The target is a bacterial DUF4160 domain-containing protein, or possibly one domain of it.

Target sequence: MPTILRIGRYQFKFFSNERGEPPHIHVKAGDQEAKFWLSPPGVASNYGFKSHELKEIRQIIQAYQADFLEAWDEYFG

Starting nanobody, numbered sequentially along the chain: DVQLQASGGGSVQAGGSLRLSCVASQNLDDGWVPGWYRQVPGSQRERVALIFRGYTSYAGSVEGRFTISRDNAKNSIYLQMNNLKPEDSAVYYCRAASYRPYWGQGTQVTVSS

Folding the sequences together gives this model.
């Protein structure tokens, strides 16, 4: 499960995925984890991130949406 | 739309230093993610460095040698490149993104052995 981007303490990764879900990415930092949809960017689930951290993560995903979607297609396409 | 003007490229001997600058046509608030990419002919553009608020990320090949920074008062993003190697030779592009990416024109960096 490769790390697609690491910035600060945030690690953006794909996990093994069953068919049927829209493009998404997992973000981890210590014990915290969230899942975000990529198109459009939005939180799907959150374990432990605070509101301001979710906002930062969304901003990063927006800025790198095309990179993440390309990587998703390469990995799962 | 945001216009980005990159400068500071040139020729340098291996072990040398260069500082790239990129000036944006408008203020880039903390919602933007500025960065630098580079491209060698025949290859895909490689992400070199990015900065988000106080966070930075670097390609493994440049970590410890390159430093990205920003000066919001001057609408500028910088890439300090130290201990340059011939494999760092490329066209360097600045990028700034929020809801979509904006790219500057390239500036050539050539490192001779």
């Amino acid at each position: 499960m490769p790390t697609i981007l690491r910035i600060g303490r945030y690690q953006f990764k794909f996990f093994s995925n069953e068919r049927g879900e829209p493009p998404h990415i997992h973000v981890k930092a210590g014990d915290q984890e969230a899942k975000f949809w990529l198109s459009p960017p939005g939180v799907a689930s959150n374990y432990g991130f605070k509101s301001h951290e979710l906002k930062e993560i969304r901003q990063i995903i927006q800025a790198y949406q095309a990179d993440f979607l390309e990587a998703w297609d390469e990995y799962f396409g | 739309d945001v216009q980005l003007q990159a400068s500071g490229g040139g020729s340098v001997q291996a072990g040398g230093s260069l500082r790239l600058s990129c000036v944006a046509s408008q203020n880039l608030d903390d919602g933007w993610v500025p960065g630098w990419y580079r491209q060698v002919p025949g290859s895909q553009r490689e992400r070199v460095a990015l900065i988000f608020r106080g966070y930075t990320s670097y390609a493994g090949s440049v970590e410890g040698r390159f430093t990205i920074s920003r000066d919001n008062a001057k609408n500028s993003i910088y890439l300090q490149m130290n201990n340059l190697k011939p494999e760092d030779s490329a066209v360097y592009y600045c990028r700034a993104a929020s809801y979509r990416p904006y790219w500057g024109q390239g500036t050539q960096v050539t490192v001779s052995s």

All structures and binding effects described here are computed, and none has been measured.

## Candidate 1: R53W and S57F

With the CDR2 swaps R53W and S57F, the nanobody is predicted to bind far more weakly than its parent, the starting design. In the parent, R53 forms a salt bridge with target E56, while S57 hydrogen-bonds to the backbone of target R6 and rests against I7. The aromatic replacements remove a charge and a hydroxyl while adding bulk. The variant has no reliable pose, and the two effects cannot be separated.

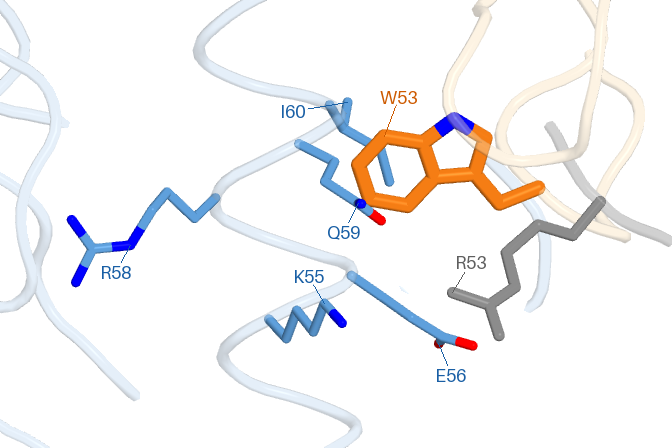
R53W overlaid on the parent's pose near target E56, Q59 and I60, with the old side chain gray, the new one orange and target residues blue. The close-ups each come from a single predicted structure, whose polar contacts are dashed; the text follows the consensus of the predictions, so the two can differ.

## Candidate 2: L50T

The L50T variant should bind the target less tightly than the parent. L50, in CDR2, lies against target I7 and Y64. Threonine is shorter and more polar, so it probably covers this hydrophobic patch less well, although its placement is too uncertain to confirm this.

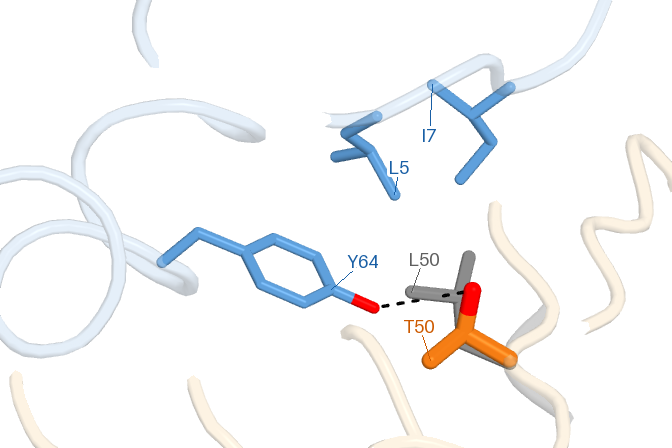
L50T beside target L5, I7 and Y64.

## Candidate 3: R95Y

For R95Y, the computed effect on binding is strongly negative. R95, in CDR3, hydrogen-bonds to the backbone of target A63 and leans on Y64. A rigid, neutral tyrosine may be unable to reproduce the reach of arginine, but no dependable pose emerges to show it.

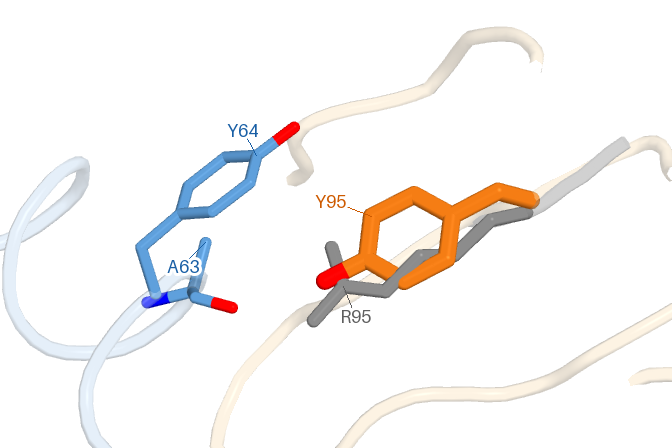
R95Y overlaid on the parent's pose near target A63 and Y64.

## Candidate 4: F52Q and R53K

Set against the parent, the variant carrying F52Q and R53K is predicted to bind much more weakly. In CDR2, F52 covers target helix residues E56, Q59 and I60, and R53 pairs with E56. Lysine retains the charge, whereas glutamine gives up a broad nonpolar face. That loss is a plausible cause, but the pose is unresolved and neither swap is tested alone.

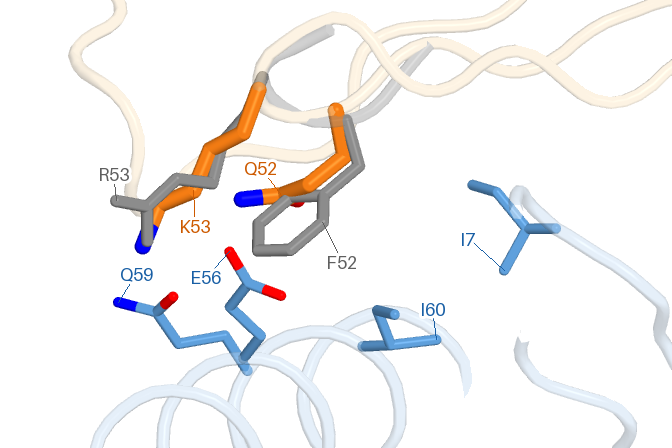
F52Q and R53K overlaid on the parent's pose near target E56, Q59 and I60.

## Candidate 5: Y55R and A97L

The Y55R and A97L variant should bind far less tightly than the parent. Y55, in CDR2, contacts target I7, G8 and E56, hydrogen-bonding to the last; A97, in CDR3, sits against target A63. Arginine brings charge to a partly nonpolar site and leucine may crowd the helix. Either could explain the result, as the variant cannot be placed with confidence.

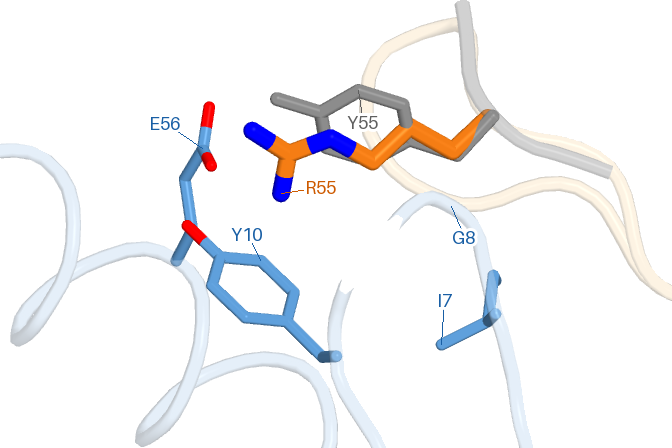
Y55R overlaid on the parent's pose near target I7, G8, Y10 and E56.

## Candidate 6: S98K

The computed effect of S98K on binding is positive, and this variant becomes the parent. Both serine and lysine at this CDR3 position make a backbone-to-backbone hydrogen bond with target A63. Elsewhere, binder Y99 comes to rest on target Q62, and framework R47 loses its salt bridge with target D67. A small rearrangement of the loop may be responsible, since the lysine's own contacts do not explain the gain.

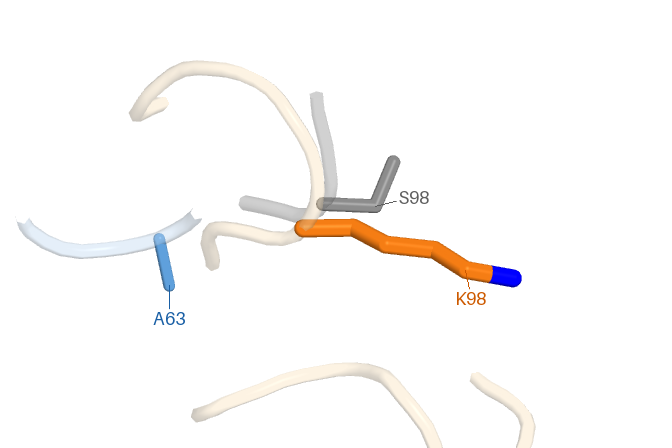
S98K beside target A63.

## Candidate 7: V33L and G54T

Relative to the parent, V33L with G54T is predicted to bind much more tightly, and both swaps are carried forward. L33, in CDR1, meets target A63 and Y64 as valine did, perhaps filling the space more completely. Position 54, in CDR2, makes no persistent target contact as glycine or threonine. Binder R47 gains a hydrogen bond to Y64, while L50 loses contact with target I7. This comparison alone cannot apportion the benefit.

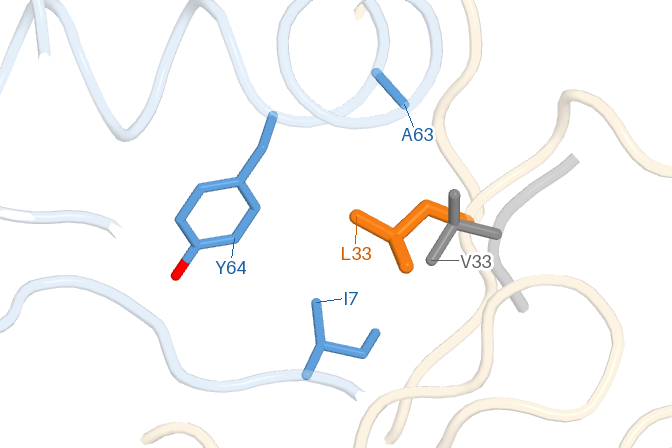
V33L beside target I7, A63 and Y64.

## Candidate 8: Y55L

The Y55L variant should bind more tightly than the parent, which it replaces. Leucine gives up the hydrogen bond to target E56 but still touches I7, G8 and E56, and now reaches Y10. Nonpolar fit therefore seems to matter more here than the tyrosine hydroxyl.

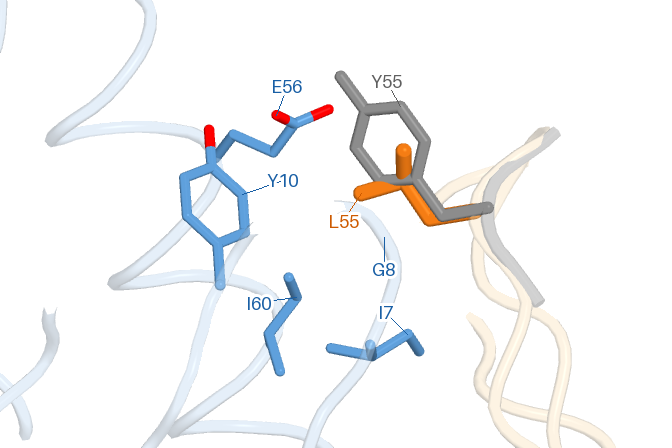
Y55L among target I7, G8, Y10, E56 and I60.

## Candidate 9: L50S

L50S has a strongly negative computed effect on binding. Serine exchanges the leucine's nonpolar contact with target Y64 for a hydrogen bond, and binder R47 loses its hydrogen bonds to Y64 and the backbone of target I4. As with threonine, a small polar residue appears to be a poor substitute, and here the disturbance extends to the framework.

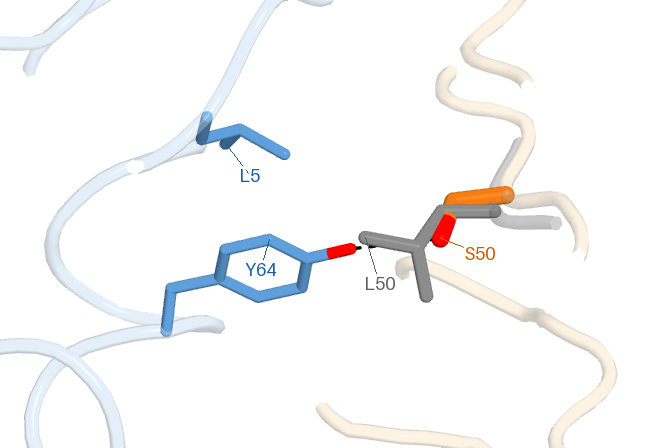
L50S beside target L5 and Y64.

## Candidate 10: Y99T

The Y99T variant and the parent are predicted to bind about equally, so tyrosine stays. Y99, in CDR3, lies against target Q62, which the shorter threonine only grazes. This contact apparently contributes little, making it an unlikely explanation for the earlier gain with S98K.

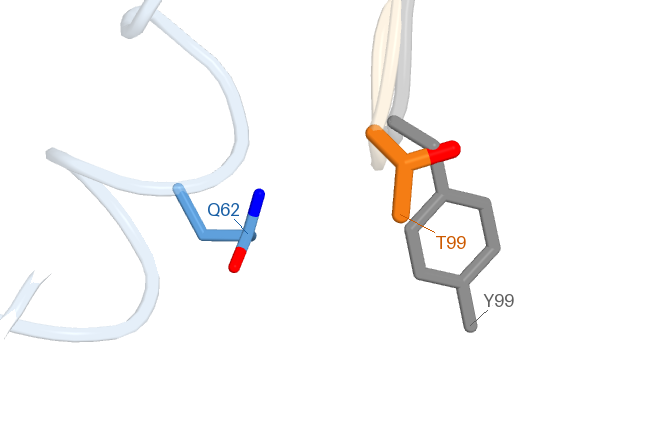
Y99T beside target Q62.

## Candidate 11: L50K

The L50K variant should bind far less tightly than the parent. Lysine puts a charge where leucine meets the ring of target Y64, and no convincing pose results. Since a long, charged residue and small, polar ones all fare poorly, the position probably requires hydrophobic character.

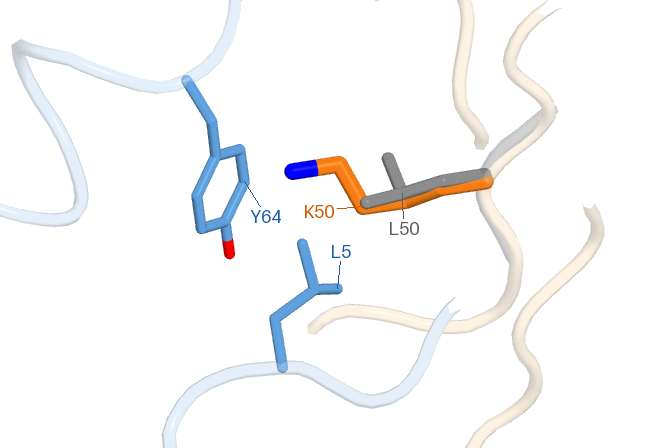
L50K overlaid on the parent's pose near target L5 and Y64.

## Candidate 12: L33V

For the reversion L33V, the computed outcome is a large loss of binding. Valine still touches target A63 but no longer reaches Y64. New contacts, from binder Y37 and R95 to Y64 and from A97 to A63, do not compensate. Because T54 remains, this isolates the value of leucine and suggests that V33L supplied much of the gain in candidate 7.

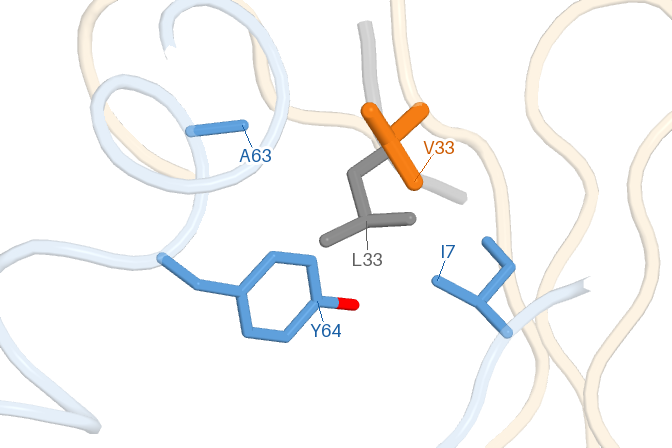
L33V beside target I7, A63 and Y64.

## Candidate 13: F52M and S57D

Compared with the parent, F52M with S57D is predicted to bind much more weakly. F52 now rests on target Q59 and I60, and S57 still engages the R6 backbone and I7. Methionine lacks the flat ring, while aspartate cannot normally donate a hydrogen bond and brings charge close to I7. The pose is uncertain, and either swap could be responsible.

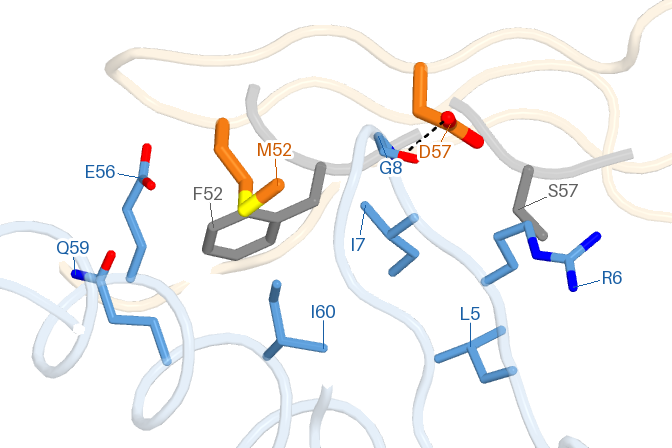
F52M and S57D near target R6, I7, Q59 and I60.

## Candidate 14: R53Q

The R53Q variant should bind about as well as the parent, which is retained. R53 makes a salt bridge with target E56 and a hydrogen bond to Q59, whereas glutamine holds no lasting contact. These bonds thus seem dispensable, perhaps because water competes for them. Losing the salt bridge is unlikely, by itself, to explain candidate 1.

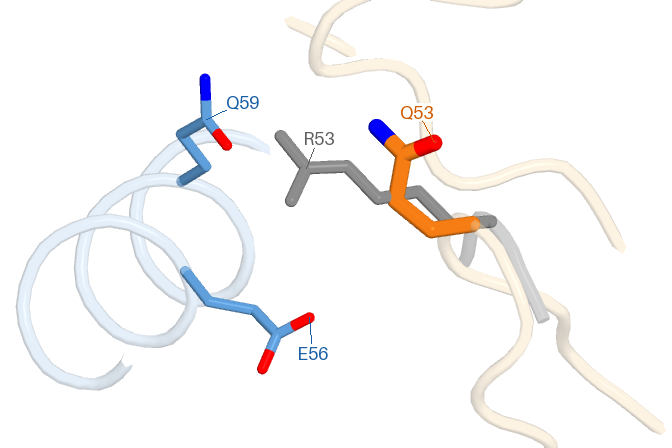
R53Q beside target E56 and Q59.

## Candidate 15: S57L and R95A

Together, S57L and R95A are computed to be strongly unfavorable for binding. Leucine removes the hydroxyl that bonds to the backbone of target R6, and alanine removes the salt bridge that R95 makes with target D67 in this parent. No reliable pose is found. The result agrees with the sensitivity of R95 in candidate 3, but leaves the share of S57 unknown.

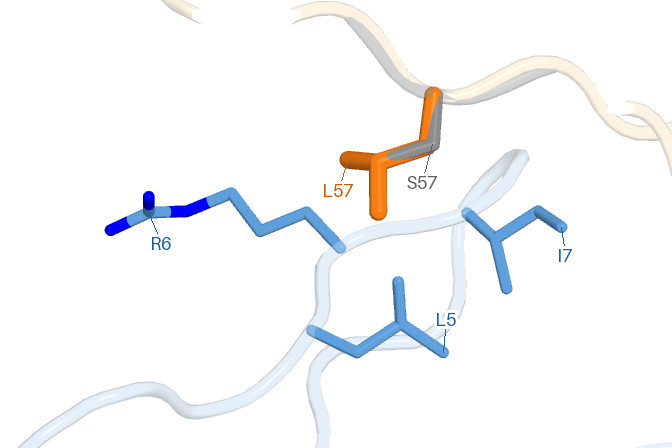
S57L overlaid on the parent's pose near target L5, R6 and I7.

## Candidate 16: L33F

Against the parent, L33F is predicted to bind more weakly. Phenylalanine keeps the contacts with target A63 and Y64 and extends to L5 and I7, so touching more residues does not ensure a better interface. With valine apparently too short and phenylalanine perhaps too bulky or rigid, leucine seems the best fit of those tried.

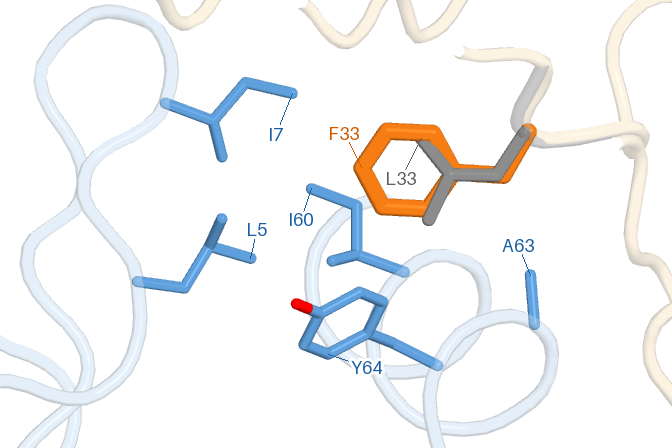
L33F among target L5, I7, I60, A63 and Y64.

## Candidate 17: T56V

The T56V variant should bind about as well as the parent, and the swap is not kept. Both residues at this CDR2 position hydrogen-bond to target G8 through the backbone alone. Valine is similar in shape to threonine, and the hydroxyl appears unnecessary.

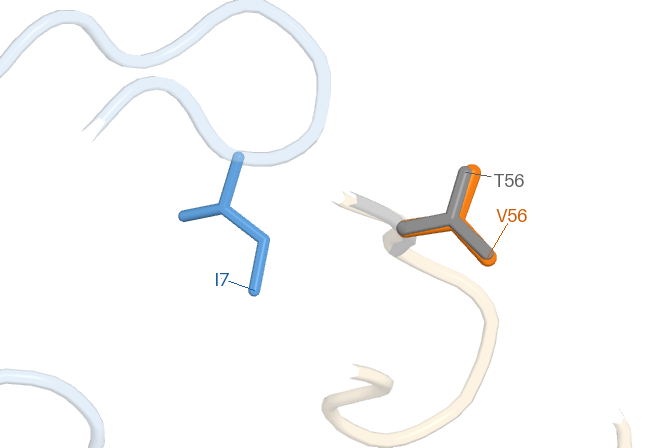
T56V beside target I7.

## What the target favors

The best design is candidate 8, which carries V33L, G54T, Y55L and S98K. It has a confidently modelled interface and is predicted to bind far more tightly than the starting nanobody.

Final sequence: DVQLQASGGGSVQAGGSLRLSCVASQNLDDGWLPGWYRQVPGSQRERVALIFRTLTSYAGSVEGRFTISRDNAKNSIYLQMNNLKPEDSAVYYCRAAKYRPYWGQGTQVTVSS

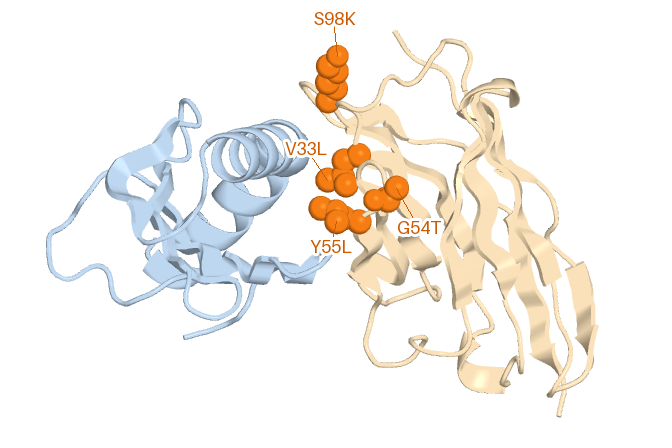
The final complex, with the target pale blue, the binder pale orange and the side chains that differ from the start shown as orange spheres.

The predictions favor well-fitted hydrophobic side chains against the target's helix and neighboring strands: binder L33 against A63 and Y64, L50 against Y64, and L55 against I7, G8 and Y10. They also favor keeping R95, which pairs with target D67, and prefer lysine to serine at position 98, for reasons the contacts leave unclear. F52, over target Q59 and I60, and S57, bonded to the R6 backbone, are prudent to retain, though they were only changed alongside other residues. Framework R47 bonds to target I4 and Y64 but was never varied.

Binder positions 53, 56 and 99 each tolerate the single swap tested there, without predicted gain. The changes to avoid, by these predictions, are polar or charged residues at position 50, valine or phenylalanine at 33, and tyrosine at 95.